The target is a DUF1659 domain-containing protein from Anaerovibrio, possibly just one domain of it: MSTLMDNHSTLKLKLETGTNAKGDATCSTKSFGGINPGLTDDELLGIADGLAGLQSHALAEVDRVDTSVLSA

The starting binder is an antibody Fv with a heavy chain (HC) and a light chain (LC): VH: QVHLQQSGAELLRPGTSVKMSCKASGYTFTSGVMGWTKQRPGHGLEWIGDILPNIDRINYNEKFKGKATLTADKSSSTAYMQFSSLTSEDSAIYYCARKGNNEYGPTQMDYWGQGTSVTVSS VL: DIILTQDELSNPVTSGESVSISCRSSKSLSFIEGYDLLNWFLQRPGQSPQLLIYLASNRYSGVSDRFSGSGSGTDFTLEISRVKAEDVGVYYCQQTLGLTATFGGGTKLEIK

Computed backbone of the complex, before any changes:
């Protein structure tokens, strides 16, 4: 049976890095795997806000990706 | 040098409002979160809320929703906090502090303003 | 809401001794294994708070190695070795899990 140890959650931060020759925003993604799956979306947003202070680039998007094993 | 300069002391009557400021320098204002805390005399620190100026994302402690209003002026690198309907319970020192804007990890208040003393006369 | 509980120190501390200050959380503060979102601050009399420890165990730049943080999940400890007069003040733990950023009630350190 699936347990918390079998579940994976990843936090992704999409950071604006500049503009391309057409004037479109360019972005890069910072990913943090192995996050506590018990965290709420609001908690993850707060964490993302803090991590944005480590960057010189604007925070464009915050994603949560959850992967679960339903049956082994 | 990161520096947070807060507005001066306020002496106010009940039922009025106050708007205090926190001018930031020495870092990119729009890339960091600005937090606000309350400290009543002889009491501990109480988080009010914070604002991310780049996208005007604002988070409030439930206790202060409808009481506090956070804003930011990106052109002057200044954060503002307005309190409404003042009572004697609002007499406190209010601090601004930047949150999570350095290499030392997520969500930390490493630089604090000097505090704004608010006194609400009875 | 996440509640942080700090115990009072029962007696003033003798200069040169070590002291432990506890902080207990109503909810796990783990972001990632080994990364707990718990900070420690010192507020000296008449001053703004200053950051001592972040992520439960990392000393902030310029903080004396006499300060050491430990713990994980819900139980955290700040150790202060060779206590000096300059260490007098109130110590606060703070959680930064999510959109809230609540503080413990504070632990006052006095020297006899």
């Amino acid at each position: 049976m699936s347990t918390l140890m079998d579940n994976h959650s990843t936090l992704k931060l999409k950071l604006e890095t500049g503009t391309n020759a057409k004037g479109d925003a360019t972005c890069s993604t910072k990913s943090f795997g192995g996050i506590n799956p018990g965290l709420t979306d609001d908690e993850l947003l707060g964490i993302a806000d803090g991590l944005a202070g480590l960057q010189s680039h604007a925070l464009a998007e915050v994603d949560r990706v959850d992967t679960s094993v339903l049956s082994a | 040098q990161v520096h947070l300069q807060q507005s001066g002391a306020e002496l106010l009557r009940p039922g009025t409002s106050v708007k205090m400021s926190c001018k930031a320098s020495g870092y990119t204002f729009t890339s960091g979160v600005m937090g606000w805390t309350k400290q009543r005399p002889g009491h501990g620190l109480e988080w009010i809320g914070d604002i991310l100026p780049n996208i005007d994302r604002i988070n409030y402690n439930e206790k202060f929703k409808g009481k506090a209003t956070l804003t930011a002026d990106k052109s002057s690198s200044t954060a503002y906090m307005q309190f409404s309907s003042l009572t004697s319970e609002d007499s406190a020192i209010y601090y601004c502090a930047r949150k999570g804007n350095n290499e030392y990890g997520p969500t930390q208040m490493d630089y604090w303003g000097q505090g704004t003393s608010v006194t609400v006369s009875s | 809401d996440i509640i942080l509980t700090q115990d009072e120190l029962s007696n003033p501390v003798t200069s040169g001794e070590s002291v432990s200050i506890s902080c207990r959380s109503s909810k796990s503060l783990s972001f990632i294994e080994g990364y707990d979102l718990l900070n420690w601050f010192l507020q000296r009399p008449g001053q703004s708070p200053q950051l001592l420890i972040y992520l439960a165990s990392n000393r902030y730049s310029g903080v004396s190695d006499r300060f050491s943080g430990s713990g994980s999940g819900t139980d955290f400890t700040l150790e202060i070795s060779r206590v000096k007069a300059e260490d007098v003040g109130v110590y606060y733990c703070q959680q930064t899990l999510g959109l809230t950023a609540t503080f413990g009630g504070g632990t006052k350190l006095e020297i006899k």

The site centers on a target helix that runs from about Asp42 to Leu51. It mixes acidic side chains (Asp42, Glu43, Asp49) with hydrophobic ones (Leu45, Ile47, Leu51), while Gly46 and Gly50 leave room for a close approach. On one side lie the strand residues Leu11 and Phe32 and a loop carrying Ile35, Asn36 and Leu39. On the other, the helix gives way to a loop from Gly53 to Ser56.

In the starting complex, CDR-L1 lies against the strands and the Asn36 loop, while CDR-L3 and CDR-H3 rest on the helix. Salt bridges join HC Arg57 to Asp49 and LC Lys27 to Glu43. Numbering is sequential along each chain, and residues without an HC or LC label belong to the target. All structures and effects described here are predictions, with no binding measurements behind them.

## Design 1: HC S31D/HC P106D/LC L97D

Placing aspartate at HC 31, HC 106 and LC 97 is predicted to diminish binding greatly. In the starting design, HC Ser31 of CDR-H1 grazes Gly53 and Gln55, HC Pro106 of CDR-H3 rests on Leu51, and LC Leu97 of CDR-L3 lies against Leu39 and Glu43. The variant cannot be placed reliably on the target. Replacing nonpolar contacts with carboxylates beside an acidic helix is a likely cause, though no single change can be blamed. The starting design remains the running best.

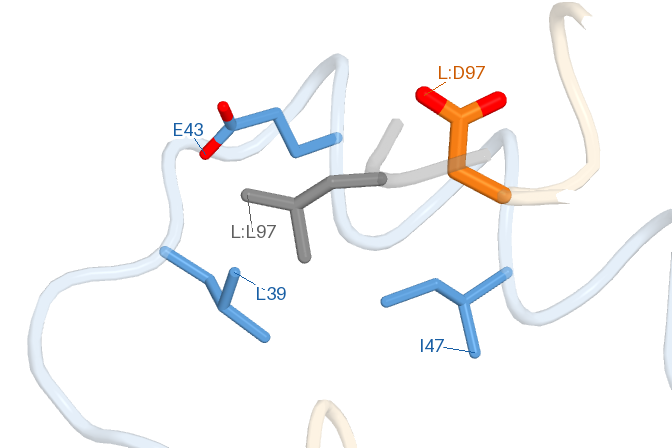
LC L97D near Leu39, Glu43 and Ile47, with the old side chain in gray, the new one in orange and the target's residues in blue. Each close-up shows one of several predicted models, with close polar atoms joined by dashes; only those that persist from model to model count as bonds in the text.

## Design 2: LC L99P

LC L99P, in CDR-L3, is predicted to leave binding about the same. The leucine covers Asp42 and Gly46 on the helix, whereas the compact proline meets Glu43 instead. One modest contact appears to stand in for another, and the change is not kept.

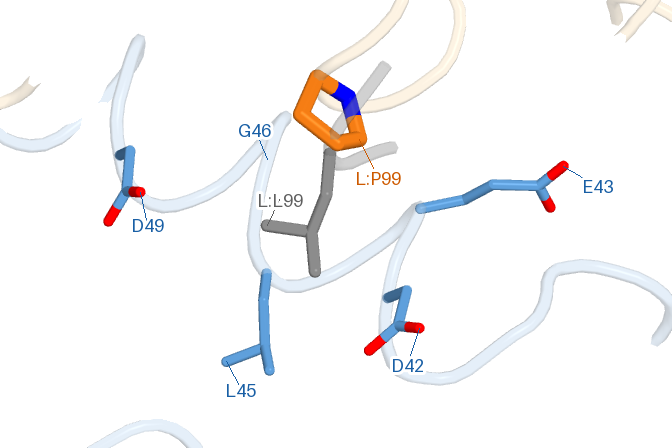
LC L99P beside Asp42, Glu43, Leu45, Gly46 and Asp49.

## Design 3: LC L97I

Exchanging LC Leu97 for isoleucine has little predicted effect on binding. Isoleucine holds on to Leu39 but lets go of Glu43, against which LC Lys27 now packs. The position seems to accept either branching pattern in a hydrophobic side chain of this size. The running best keeps leucine.

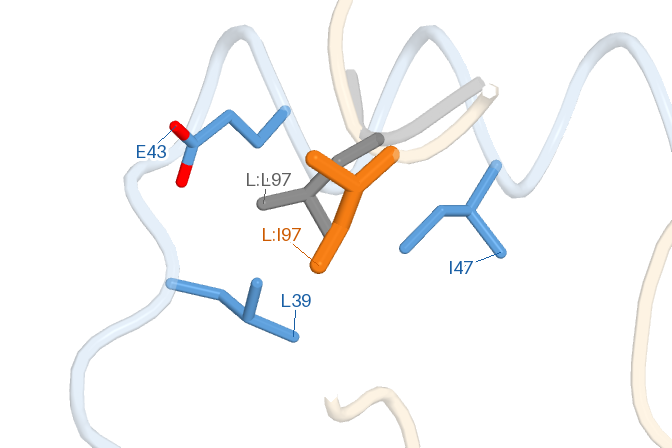
LC L97I with Leu39, Glu43 and Ile47.

## Design 4: LC L99F

LC L99F is predicted to boost binding. Where leucine reaches Asp42 and Gly46, phenylalanine lies across Leu45, Gly46 and Asp49. A glycine leaves the helix backbone exposed, so a flat ring can settle over it and extend to the side chains nearby. That broader fit, which now includes the hydrophobic Leu45, probably explains the gain. This design becomes the running best.

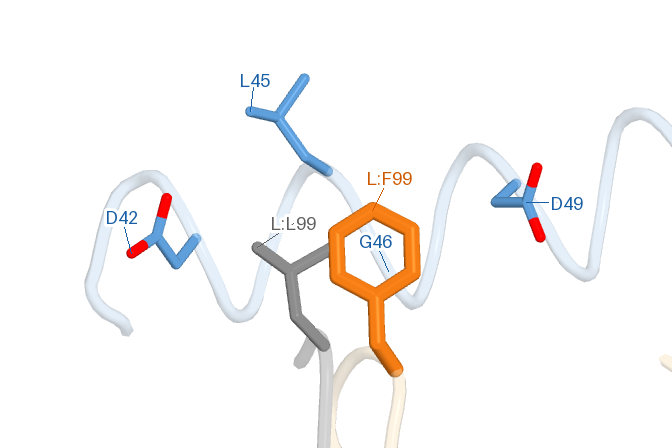
LC L99F among Asp42, Leu45, Gly46 and Asp49.

## Design 5: HC L52Y/HC G105F/LC F99L

With aromatic residues at HC 52 and HC 105, and leucine back at LC 99, the design is predicted to diminish binding. In CDR-H2, HC Tyr52 leans on Asp49, whereas the leucine only skims Gly53. In CDR-H3, HC Phe105 comes no more firmly against Leu51 and Leu54 than the glycine does. Meanwhile LC Leu99 retains only Gly46, and HC Asn101 slips off Leu54.

Losing the LC 99 ring could account for the decline, in line with design 4, but the HC changes are not tested separately. Design 4 remains the running best.

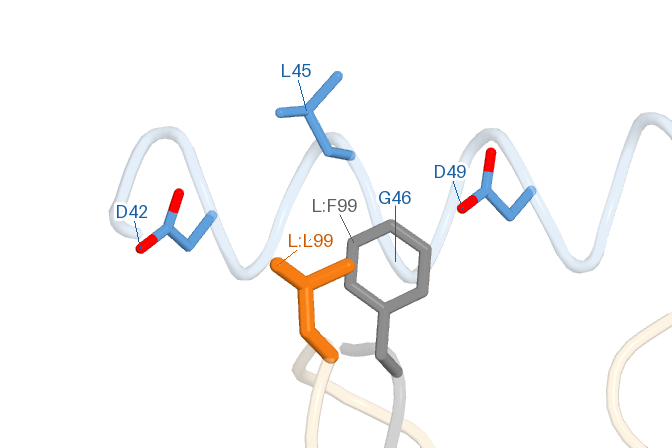
LC F99L with Asp42, Leu45, Gly46 and Asp49.

## Design 6: HC S31Y

Predicted binding is essentially unchanged by HC S31Y. The serine brushes Gly53, and the tyrosine makes only glancing contact with Gly53 and Leu54. In this pose the larger side chain buries little extra surface, and it is not carried forward.

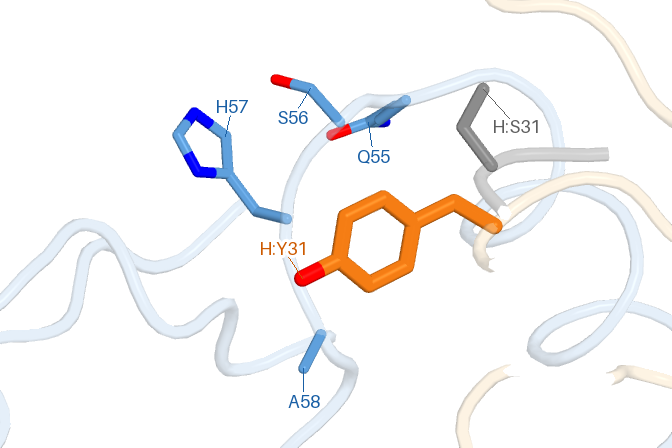
HC S31Y near Gln55, Ser56, His57 and Ala58, with the old binder laid onto the new pose.

## Design 7: HC T107N

HC T107N, in CDR-H3, is predicted neither to boost nor to diminish binding appreciably. The threonine, which rests on Gly50 in the starting design, has no consistent partner in the running best. Asparagine just reaches Gly50, and HC Val33 settles against Gly53. These adjustments seem too small to matter, so design 4 stays in place.

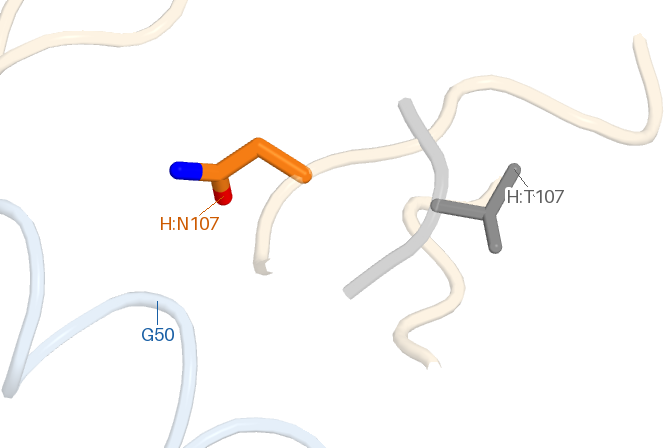
HC T107N next to Gly50, with the old binder laid onto the new pose.

## Design 8: HC S31Y/HC T107N/LC S30A

Combining HC S31Y and HC T107N with LC S30A, in CDR-L1, is predicted to boost binding greatly. HC Tyr31 now lies along Leu54, Gln55 and Ser56, and its backbone forms a hydrogen bond with the backbone of Leu54. HC Tyr27 and HC Arg98 also close around Leu54. HC Asn101 leaves that leucine and hydrogen-bonds to the backbone of Gly50.

The other new side chains do little directly. HC Asn107 lightly touches Gly46 and Gly50. LC Ala30 gives up the serine's packing against Asn36 but preserves the backbone hydrogen bond, which needs no hydroxyl group.

The gain most plausibly comes from the new grip on the Leu54 loop. Neither HC change helps alone, however, and LC S30A is not tested by itself, so the credit belongs to the combination. All three changes pass into the new running best.

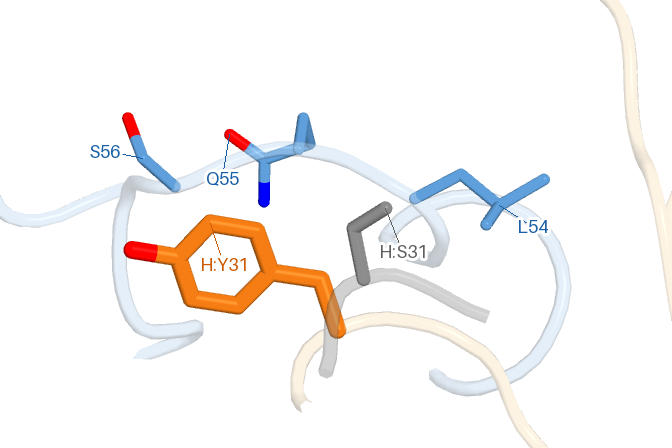
HC S31Y alongside Leu54, Gln55 and Ser56, with the old binder laid onto the new pose.

## Design 9: LC F31E

A steep fall in binding is predicted for LC F31E. This CDR-L1 phenylalanine sits in a hydrophobic pocket lined by Leu11, Phe32, Ile35, Ile47 and Leu51, and its backbone pairs with that of Asn36. With glutamate, no dependable binding arrangement emerges. A carboxylate would fill the pocket poorly and would have to shed water with no compensating charge. The running best retains phenylalanine.

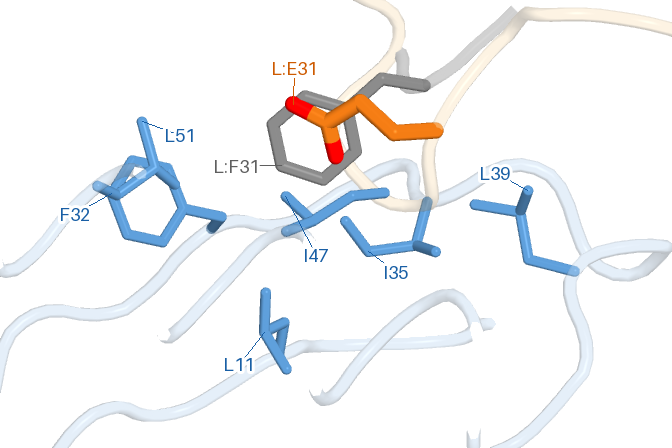
LC F31E with Leu11, Phe32, Ile35, Leu39, Ile47 and Leu51, the variant being laid onto the earlier design's pose.

## Design 10: LC I32M

LC I32M, at the next position in CDR-L1, is predicted to diminish binding sharply. Isoleucine spans Phe32, Gly34 and Ile35, but methionine retains only Ile35. LC Lys27 gains packing against Glu43, yet across the interface HC Tyr27 and HC Tyr31 both release Leu54, and the HC Tyr31 backbone hydrogen bond breaks.

The branched, less flexible isoleucine may help set the angle of the whole Fv, which would explain why a change that conserves hydrophobicity is felt so far away. Methionine is not adopted.

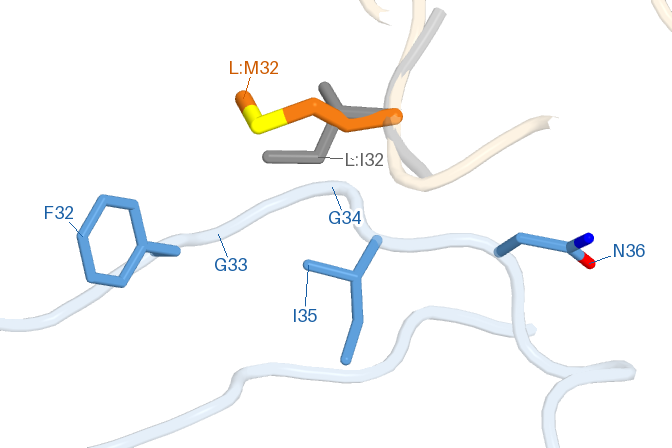
LC I32M beside Phe32, Gly33, Gly34, Ile35 and Asn36.

## Design 11: HC R98L/LC G98P/LC F99V

Together, HC R98L, LC G98P and LC F99V are predicted to diminish binding severely. In the running best, HC Arg98 of CDR-H3 presses on Leu54, LC Gly98 of CDR-L3 skims Asp42, Glu43, Gly46 and Ile47, and LC Phe99 covers the helix.

The variant's position on the target is too uncertain to read contacts from. Proline may distort CDR-L3 where it passes the helix, valine lacks the reach of the ring, and leucine may not replace the long arginine. Their shares cannot be separated, and none is kept.

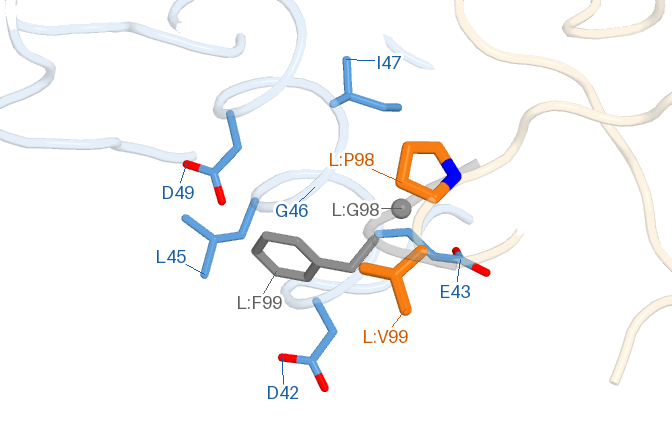
LC G98P/LC F99V with Asp42, Glu43, Leu45, Gly46, Ile47 and Asp49.

## Design 12: HC G32Q

For HC G32Q, in CDR-H1, the prediction is greatly diminished binding. Glycine and glutamine each make only faint contact with Leu54, but their neighbors behave differently. With glutamine, HC Tyr27 and HC Tyr31 come away from Leu54 and the backbone hydrogen bond is lost.

HC Asn101 returns to Leu54, HC Arg57 hydrogen-bonds to the Asp49 backbone, and LC Lys27 packs against Glu43, evidently without making up the loss. Glycine probably provides the space or backbone shape that CDR-H1 needs here, and it stays.

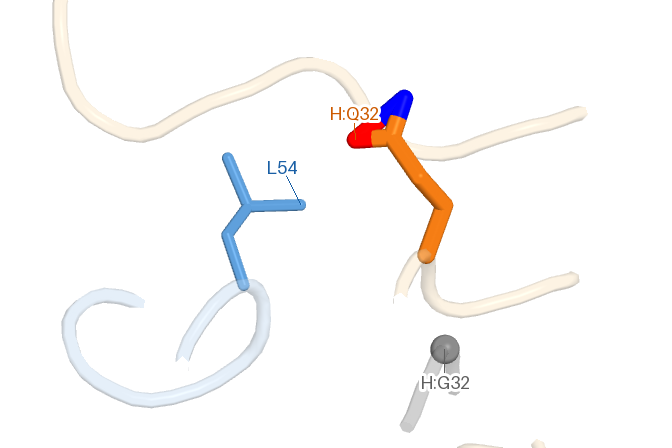
HC G32Q next to Leu54.

## Design 13: HC R98K

HC R98K is predicted to diminish binding by a wide margin. Arginine packs against Leu54, whereas lysine finds no lasting contact with the target. Again both CDR-H1 tyrosines lose Leu54, and the HC Tyr31 backbone hydrogen bond goes too.

Since the positive charge is conserved, arginine's length and flat guanidinium group are the likelier assets, perhaps supporting CDR-H1 as well as touching the target. The running best is unchanged.

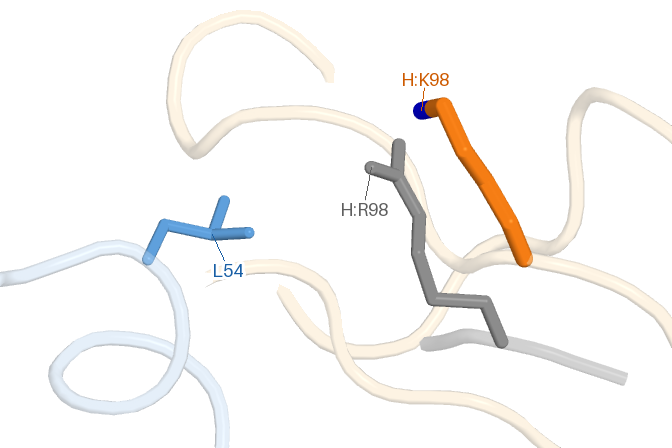
HC R98K near Leu54.

## Design 14: HC R98K/LC F31A/LC L97F

Joining HC R98K with LC F31A and LC L97F brings a large predicted drop in binding. No trustworthy complex is obtained, so only the old contacts offer clues. Lysine replaces the arginine on Leu54, alanine would leave the pocket around Ile35 and Ile47 largely empty, and phenylalanine might crowd Leu39 and Glu43.

HC R98K alone is already costly in design 13, so this result says little about either LC change individually. All three are set aside.

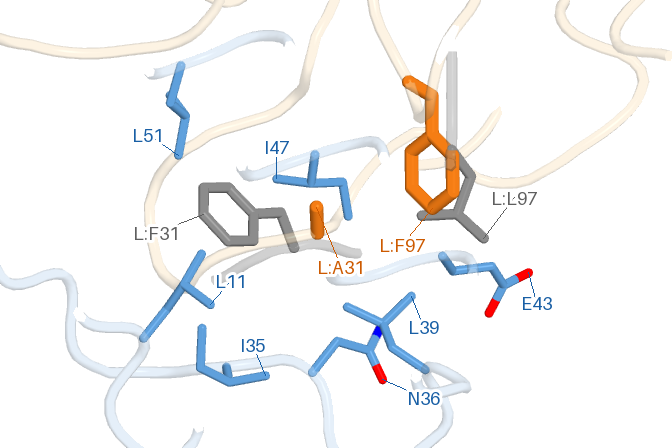
LC F31A/LC L97F with Leu11, Ile35, Asn36, Leu39, Glu43, Ile47 and Leu51.

## Design 15: HC Y104S

HC Y104S, in CDR-H3, is predicted to diminish binding heavily. The tyrosine rests against Phe32, while serine makes no persistent contact. Farther away, HC Tyr27 and HC Arg98 lose Leu54, and HC Tyr31 loses Gln55. Serine keeps a hydroxyl but lacks the ring, which suggests that aromatic packing on Phe32 helps steady the heavy chain across the site. Tyrosine is retained.

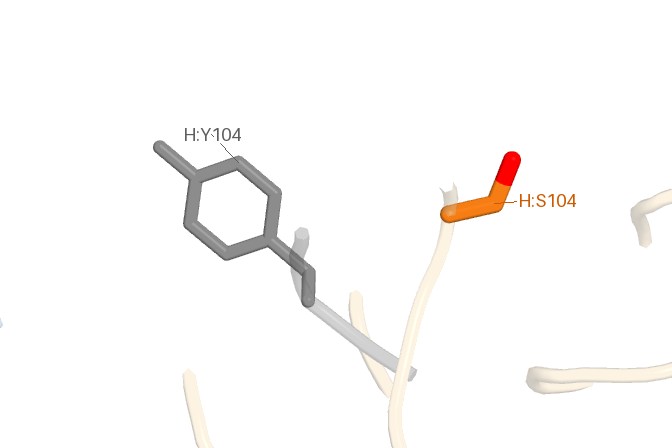
HC Y104S, with the old binder laid onto the new pose and no target residue close enough to be drawn.

## The final design

The best design overall is design 8, which carries HC S31Y/HC T107N/LC S30A/LC L99F: VH: QVHLQQSGAELLRPGTSVKMSCKASGYTFTYGVMGWTKQRPGHGLEWIGDILPNIDRINYNEKFKGKATLTADKSSSTAYMQFSSLTSEDSAIYYCARKGNNEYGPNQMDYWGQGTSVTVSS VL: DIILTQDELSNPVTSGESVSISCRSSKSLAFIEGYDLLNWFLQRPGQSPQLLIYLASNRYSGVSDRFSGSGSGTDFTLEISRVKAEDVGVYYCQQTLGFTATFGGGTKLEIK

It is predicted to bind far better than the starting Fv, although confidence in its modeled interface is only moderate.

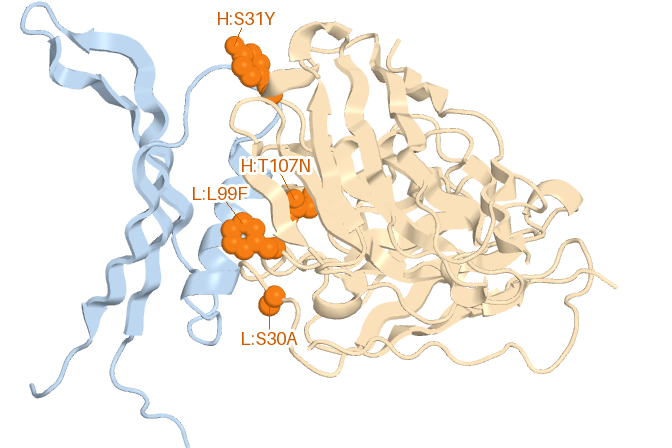
The whole final complex, with the target in pale blue, the binder in pale orange and the side chains that differ from the start as orange spheres.

## What the target asks of a binder

The predictions favor a binder that holds both flanks of the helix. On one flank, LC Phe31 fills the pocket formed by Leu11, Phe32, Ile35, Ile47 and Leu51, while the backbone at LC 30 and LC 31 hydrogen-bonds to Asn36. The branched LC Ile32 and the aromatic HC Tyr104 cover Phe32. On the other flank, HC Tyr27, HC Tyr31 and HC Arg98 surround Leu54, with glycine favored at HC 32. Tyrosine at HC 31 makes this contact only in the design that also carries HC Asn107 and LC Ala30.

Along the helix, the predictions favor phenylalanine at LC 99 over Gly46, and accept leucine or isoleucine at LC 97 against Leu39. HC Pro106 and LC Leu37 add nonpolar contacts with Ile47, HC Asn101 bonds to the backbone of Gly50 and Gly53, and HC Arg57 and LC Lys27 pair with Asp49 and Glu43. These supporting residues are not tested individually.

The predictions argue against acidic side chains on the hydrophobic patches, a small residue at HC 104 and added bulk at HC 32. They also warn against seemingly mild swaps, such as lysine at HC 98 or methionine at LC 32, because each undoes the modeled grip on Leu54.